# Side-chain changes in a nanobody designed against a Ruminococcus DUF2591 protein

The binder covered a surface of mixed character on the target, a DUF2591 domain-containing protein from Ruminococcus: an aromatic patch formed by a helix and nearby loops, beside a loop rich in aspartate. All structures and binding outcomes described here were computed, and none was measured in an assay.

Target sequence: MLDTIRKLIDDMSKEYGEDFIWWDSSAFGFSSESIARFVNELKIELGPDDPFAADEIIMAAKCDANDDVLFYSPKLSELRIYHLTWSHCREKEGFPTCVRFESAESAATYIKQNFEEDYL

Starting nanobody sequence: QVQLQESGGGLVQAGSSLRLACAATGSVSSISRMGWYRQAPGKQRGMVAIIFSGGPVIYADSVKGRFTISRDNAKNTVYLQMNSLKPEDTATYYCHARNGSPGSRRGKYSVYWGQGTQVTVSS

Numbering is sequential along each chain and follows no antibody scheme. Initially, binder CDR2 lay on the aromatic patch around target Phe30, Phe38 and Trp86, while Arg33 of CDR1 and Arg98 of CDR3 formed salt bridges with target Asp64. Each trial changed the best binder so far, called the parent, and was compared with it.

## Trial 1: p.Pro56Phe, p.Tyr59Ser and p.Gly100Tyr

Pro56 in CDR2 packed against target Ser34, Arg37, Phe38 and Trp86. Binder Tyr59 grazed target Gly29, and Gly100 in CDR3 grazed target Ala65 and Asn66. Following these changes, the binder was predicted to bind less tightly, and the parent was kept. No reliable pose emerged. Phenylalanine may have been too large for the proline's niche, although the other changes could have contributed.

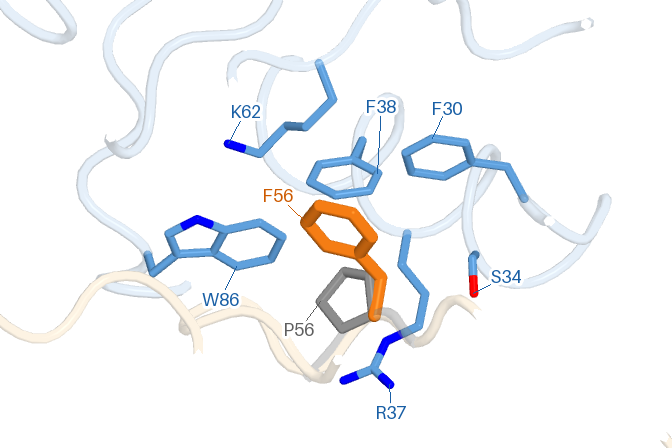
The p.Pro56Phe change overlaid on the parent's pose near target Arg37, Phe38 and Trp86, with the old side chain gray, the new one orange and target residues blue. These views use one predicted model apiece and draw its polar contacts as dashes; a bond that most other predictions lack is treated as absent in the text.

## Trial 2: p.Phe52Ile and p.Asn99Pro

Phe52 in CDR2 rested on target Phe30, Phe38 and Lys62, while Asn99 in CDR3 brushed target Ala65. On this prediction, the changes weakened binding and were discarded. The variant could not be placed with confidence. Isoleucine lacks the ring's broad face, and proline may have distorted CDR3.

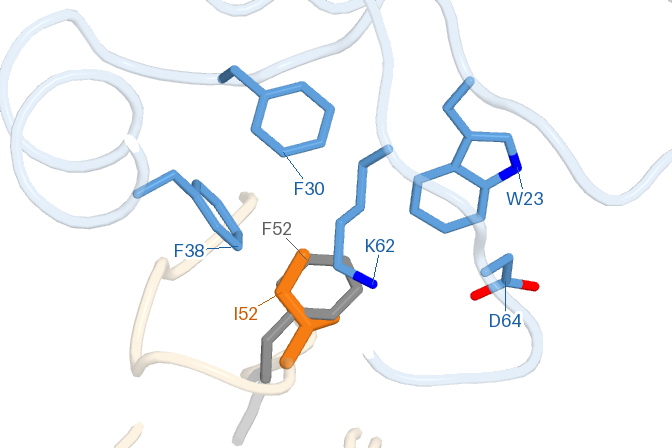
The p.Phe52Ile change overlaid on the parent's pose near target Phe30, Phe38 and Lys62.

## Trial 3: p.Ile58Asp and p.Arg106Asn

Ile58 in CDR2 packed against target Trp23, Gly29 and Phe30, and Arg106 in CDR3 lightly touched target Asp118. Predicted binding went down, so the parent stood. The binding mode became uncertain, plausibly because a carboxylate is costly to bury against aromatic rings.

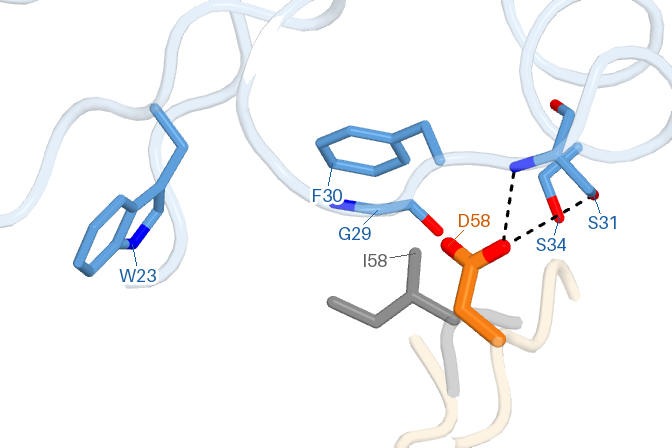
The p.Ile58Asp change beside target Trp23, Gly29 and Phe30.

## Trial 4: p.Pro56Asp and p.Gly107Thr

Pro56 sat among target Ser34, Arg37, Phe38 and Trp86, while Gly107 in CDR3 grazed target Asp118. The computed binding outlook was negative, and neither change was kept. No dependable pose was found. Aspartate could in principle pair with target Arg37, but probably suited the neighboring rings poorly.

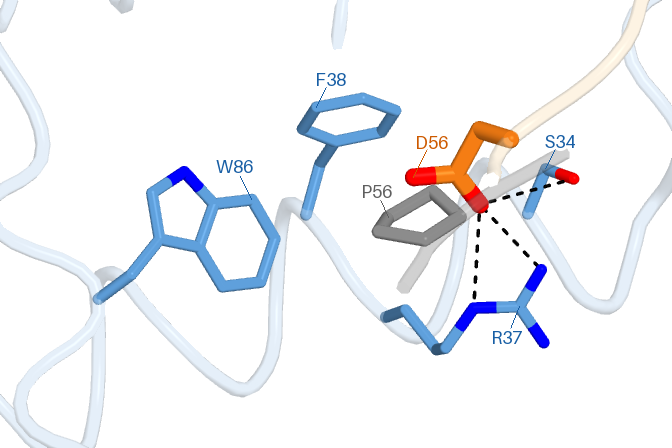
The p.Pro56Asp change among target Ser34, Arg37, Phe38 and Trp86.

## Trial 5: p.Ser53Asp, p.Gly55Ala and p.Arg105Pro

In CDR2, Ser53 hydrogen-bonded to target Asp67 and, through its backbone, to target Trp86. The binder's Gly55 backbone bonded to target Arg37, and its Arg105 brushed target Asp118. With these changes, the binder was expected to bind less tightly and was set aside. Its placement was unresolved. The new aspartate may have repelled target Asp67, and alanine may have strained the CDR2 turn.

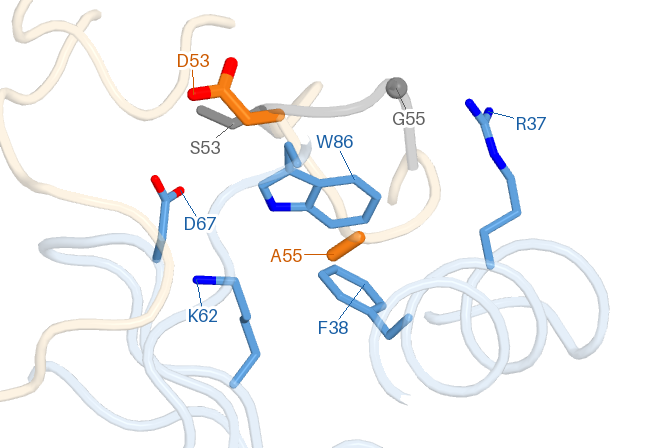
The p.Gly55Ala and p.Ser53Asp changes overlaid on the parent's pose near target Arg37, Asp67 and Trp86.

## Trial 6: p.Gly54Gln, p.Val57Thr and p.Arg98Lys

Binder Gly54 grazed target Trp86, the Val57 backbone bonded to target Ser34, and Arg98 paired with target Asp64. On this prediction, the changes made little difference to binding, and the parent remained.

Lys98 preserved the salt bridge, suggesting that another long cation could serve there. Thr57 added a hydrogen bond to target Ser34, while Gln54 packed on target Trp86 and made a backbone bond to target Arg37. The pose shifted, however, and losses such as the bond from binder Ser53 to target Asp67 may have offset these gains.

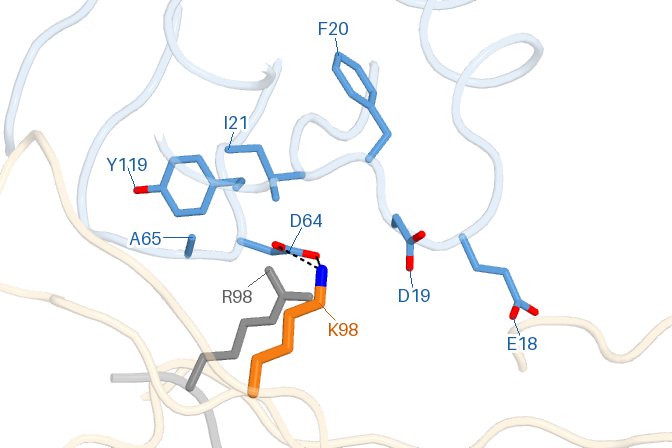
The p.Arg98Lys change near target Asp19, Asp64 and Ala65.

## Trial 7: p.Ile58Pro and p.Val111Asn

Ile58 lay against target Trp23, Gly29 and Phe30, whereas Val111 in CDR3 had no stable target contact. Predicted binding went up sharply, and this variant became the parent.

In a shifted pose, Pro58 packed on target Phe28, Gly29 and Phe30. Binder Ile50 and Phe52 also reached target Phe28, with Phe52 leaving target Phe30 and Phe38. Asn111 only brushed target Asp19. A compact, rigid ring may have let CDR2 settle around target Phe28, though neither change was tested alone.

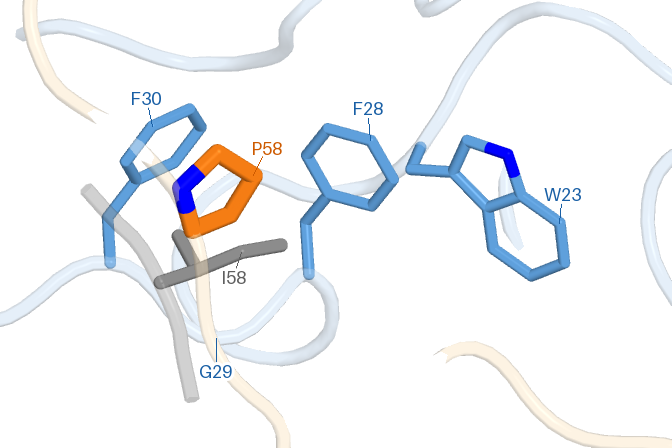
The p.Ile58Pro change beside target Trp23, Phe28, Gly29 and Phe30.

## Trial 8: p.Gly54Tyr and p.Gly100Thr

Binder Gly54 lightly touched target Asp67 and Trp86, and binder Gly100 skimmed target Ala65, Asn66 and Tyr119. The modelled binding outlook was strongly negative, and the variant was dropped. No credible pose resulted. Position 54 had earlier accepted glutamine, so the tyrosine ring or crowding at position 100 seemed likelier causes than a strict need for Gly54.

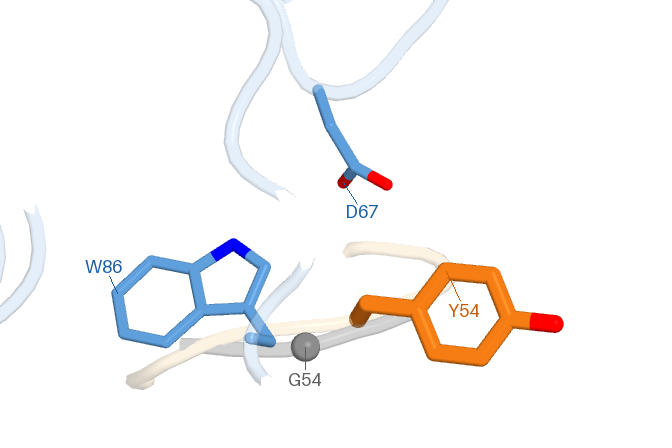
The p.Gly54Tyr change beside target Asp67 and Trp86.

## Trial 9: p.Arg33Tyr and p.Pro58Lys

Binder Arg33 formed a salt bridge and a hydrogen bond with target Asp64 and packed on target Ala65. Pro58 rested on target Phe28, Gly29 and Phe30. Following these changes, the binder was predicted to bind less tightly, leaving the parent in place.

Tyr33 kept only packing against target Asp64. The pose moved, Lys58 lay on target Trp23, Gly29 and Phe30, and binder positions 50, 52 and 58 all lost their packing on target Phe28. The missing charge pair and aromatic contact probably both mattered.

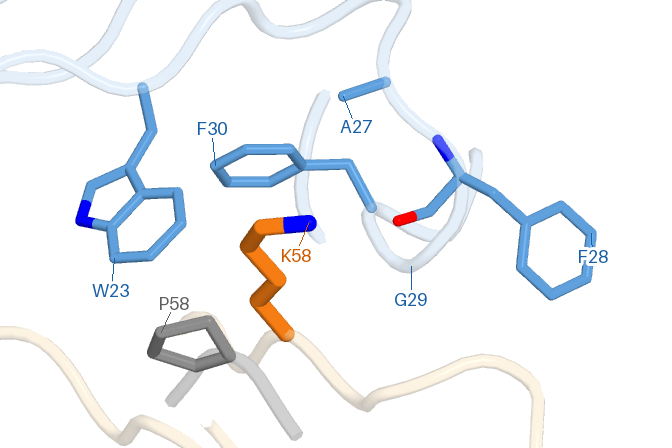
The p.Pro58Lys change beside target Trp23, Phe28 and Phe30.

## Trial 10: p.Pro56Gly and p.Gly100Val

Pro56 now packed against target Phe30 as well as Ser34, Arg37, Phe38 and Trp86. Binder Gly100 grazed target Ala65, Asn66 and Tyr119. On this prediction, the changes made binding much weaker and were not retained. The pose was undetermined. Glycine would empty the niche and loosen CDR2, while valine might crowd CDR3.

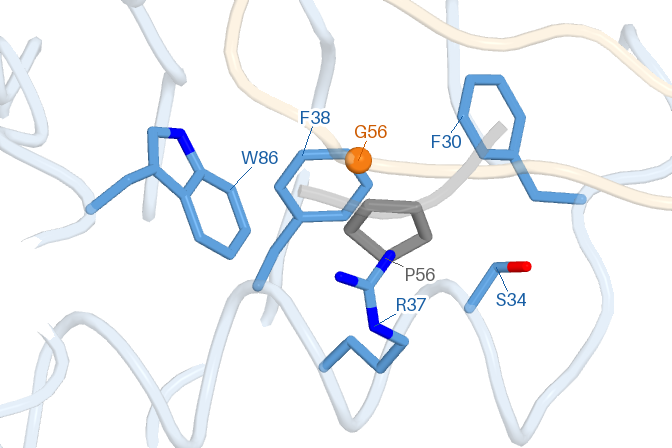
The p.Pro56Gly change among target Phe30, Arg37, Phe38 and Trp86.

## Trial 11: p.Val57Asp and p.Arg106Ser

Binder Val57 brushed target Phe30, and binder Arg106 made glancing contact with target Glu117, Asp118 and Leu120. Computed binding went down, and the parent was kept.

Asp57 hydrogen-bonded to target Ser31 and packed on target Phe30 and Ser34, but Ser106 made no lasting contact. Binder Ile50 and Phe52 lost their packing on target Phe28. The new bonds apparently did not make up for this loss and the removal of a cation near acidic residues.

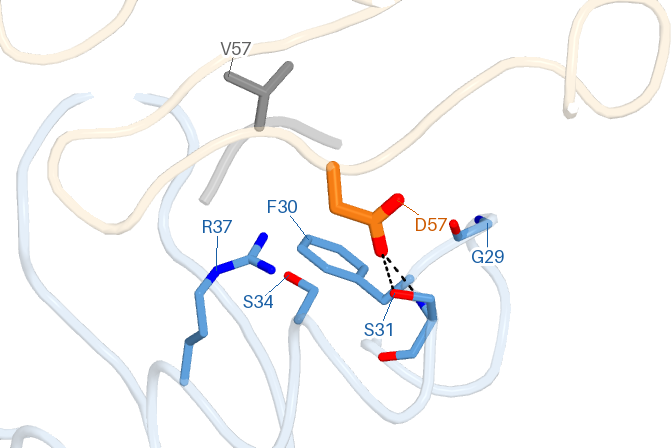
The p.Val57Asp change near target Phe30, Ser31 and Ser34.

## Trial 12: p.Gly55Arg and p.Arg106Gln

Binder Gly55 skimmed target Arg37 and Trp86, and binder Arg106 grazed target Glu117, Asp118 and Leu120. The predicted binding outlook was markedly negative, so the parent stood. No trustworthy pose was obtained. Arg55 may have crowded the turn and repelled target Arg37, while glutamine removed a charge complementary to the acidic patch.

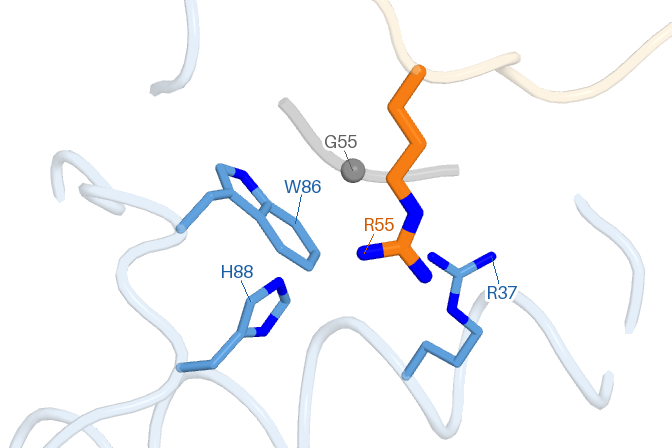
The p.Gly55Arg change overlaid on the parent's pose near target Arg37, Trp86 and His88.

## Trial 13: p.Gly54Trp and p.Gly55Ile

Both CDR2 glycines lightly touched target Trp86, with Gly54 also near target Asp67 and Gly55 near target Arg37. With these changes, the binder was expected to bind far less tightly and was discarded. It could not be positioned reliably, perhaps because the turn had too little room for such bulk.

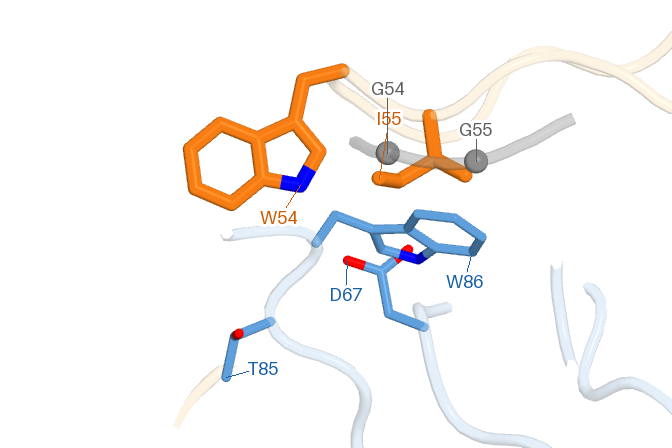
The p.Gly55Ile and p.Gly54Trp changes overlaid on the parent's pose near target Asp67, Thr85 and Trp86.

## Trial 14: p.Ser32Thr, p.Gly103Ala and p.Tyr109Gly

Ser32 in CDR1 hydrogen-bonded to the backbone of target Ala65. In CDR3, Gly103 grazed target Asp118, and Tyr109 had no persistent contact. On this prediction, the changes made binding much stronger, and all were carried into a new parent.

Thr32 kept the bond and added packing on target Asn66. Ala103 packed on target Ile81, its backbone bonding to target Asp68 and Tyr110, while Gly109 paired backbone to backbone with target Asp118. The backbones of binder Gly100 and Ser101 bonded to target Asn66, and binder Pro102 packed on target His83. Removing the tyrosine and adding a small anchor may have let CDR3 lie closer, but the individual contributions were not separated.

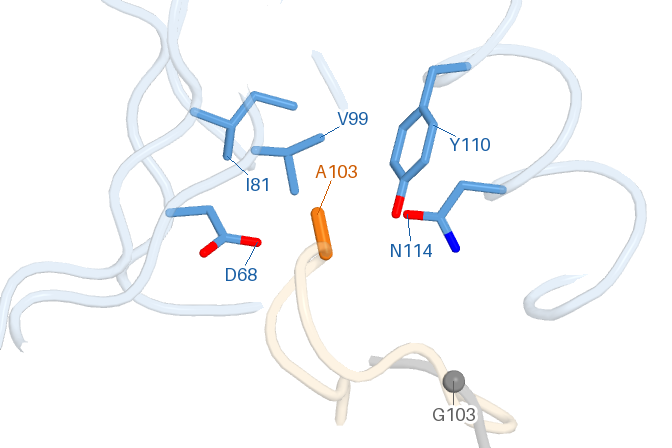
The p.Gly103Ala change near target Asp68, Ile81 and Tyr110, with the earlier binder overlaid on the variant's pose.

## Trial 15: p.Arg98His and p.Gly107His

Binder Arg98 paired with target Asp64, packed on target Ala65 and bonded to the backbones of target Glu18 and Asp19. The binder's Gly107 backbone bonded to target Asp118. Predicted binding fell steeply, and the parent remained.

His98 packed on target Ala65 and Tyr119 without the salt bridge or hydrogen bonds, and His107 merely grazed target Asp118. Framework Arg45 and Trp113 lost their contacts with target Glu18. Being shorter and mostly neutral, histidine probably could not fill the role that lysine had preserved at position 98.

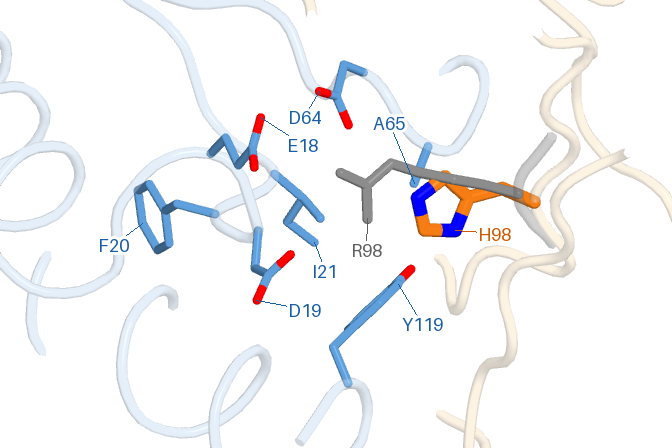
The p.Arg98His change near target Glu18, Asp19, Asp64 and Tyr119.

## Trial 16: p.Phe52Glu, p.Gly54Asn and p.Arg106His

Binder Phe52 packed against target Phe28, Lys62, Asp64 and Asn66, and binder Gly54 brushed target Asp67 and Trp86. Arg106 rested on target Asn114 and formed salt bridges with target Glu117 and Asp118. The computed binding outlook was strongly negative, and the changes were dropped. No convincing pose emerged. Glutamate replaced a packing ring with negative charge near target Asp64, and histidine probably could not sustain the salt bridges.

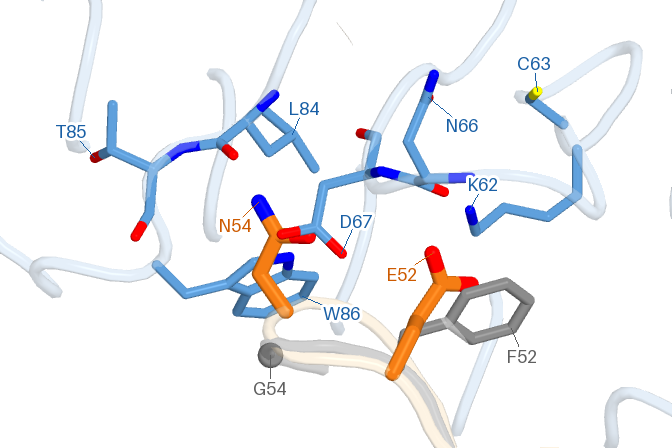
The p.Phe52Glu and p.Gly54Asn changes overlaid on the parent's pose near target Lys62, Asn66, Asp67 and Trp86.

## The resulting design and the target's preferences

The best design came from trial 14 and carried p.Ser32Thr, p.Ile58Pro, p.Gly103Ala, p.Tyr109Gly and p.Val111Asn. It was predicted to bind far better than the starting nanobody, with a confidently modelled interface.

Final nanobody sequence: QVQLQESGGGLVQAGSSLRLACAATGSVSSITRMGWYRQAPGKQRGMVAIIFSGGPVPYADSVKGRFTISRDNAKNTVYLQMNSLKPEDTATYYCHARNGSPASRRGKGSNYWGQGTQVTVSS

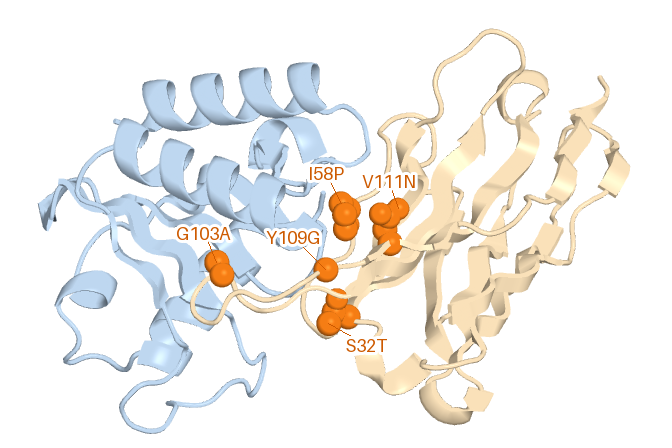
The final complex, with the target pale blue, the binder pale orange and side chains differing from the start shown as orange spheres.

Because changes were always combined, preferences at single positions remained inferences. On the aromatic patch, the predictions favored nonpolar packing from CDR2: Ile50, Phe52 and Pro58 around target Phe28, and Pro56 against target Phe30, Phe38 and Trp86. On the acidic surface, they favored long cations at binder positions 33 and 98 for target Asp64, and at 106 for target Glu117 and Asp118. They also favored Thr32 beside target Asn66, and small CDR3 residues at 100, 103, 107 and 109 that allowed backbone hydrogen bonding.

The predictions disfavored variants with charges at binder positions 52, 56 or 58, aromatic bulk at 54, or loss of a key cation. Every variant that replaced binder Gly55, Pro56 or Gly100 also lost a dependable pose, so the models favored leaving those residues intact.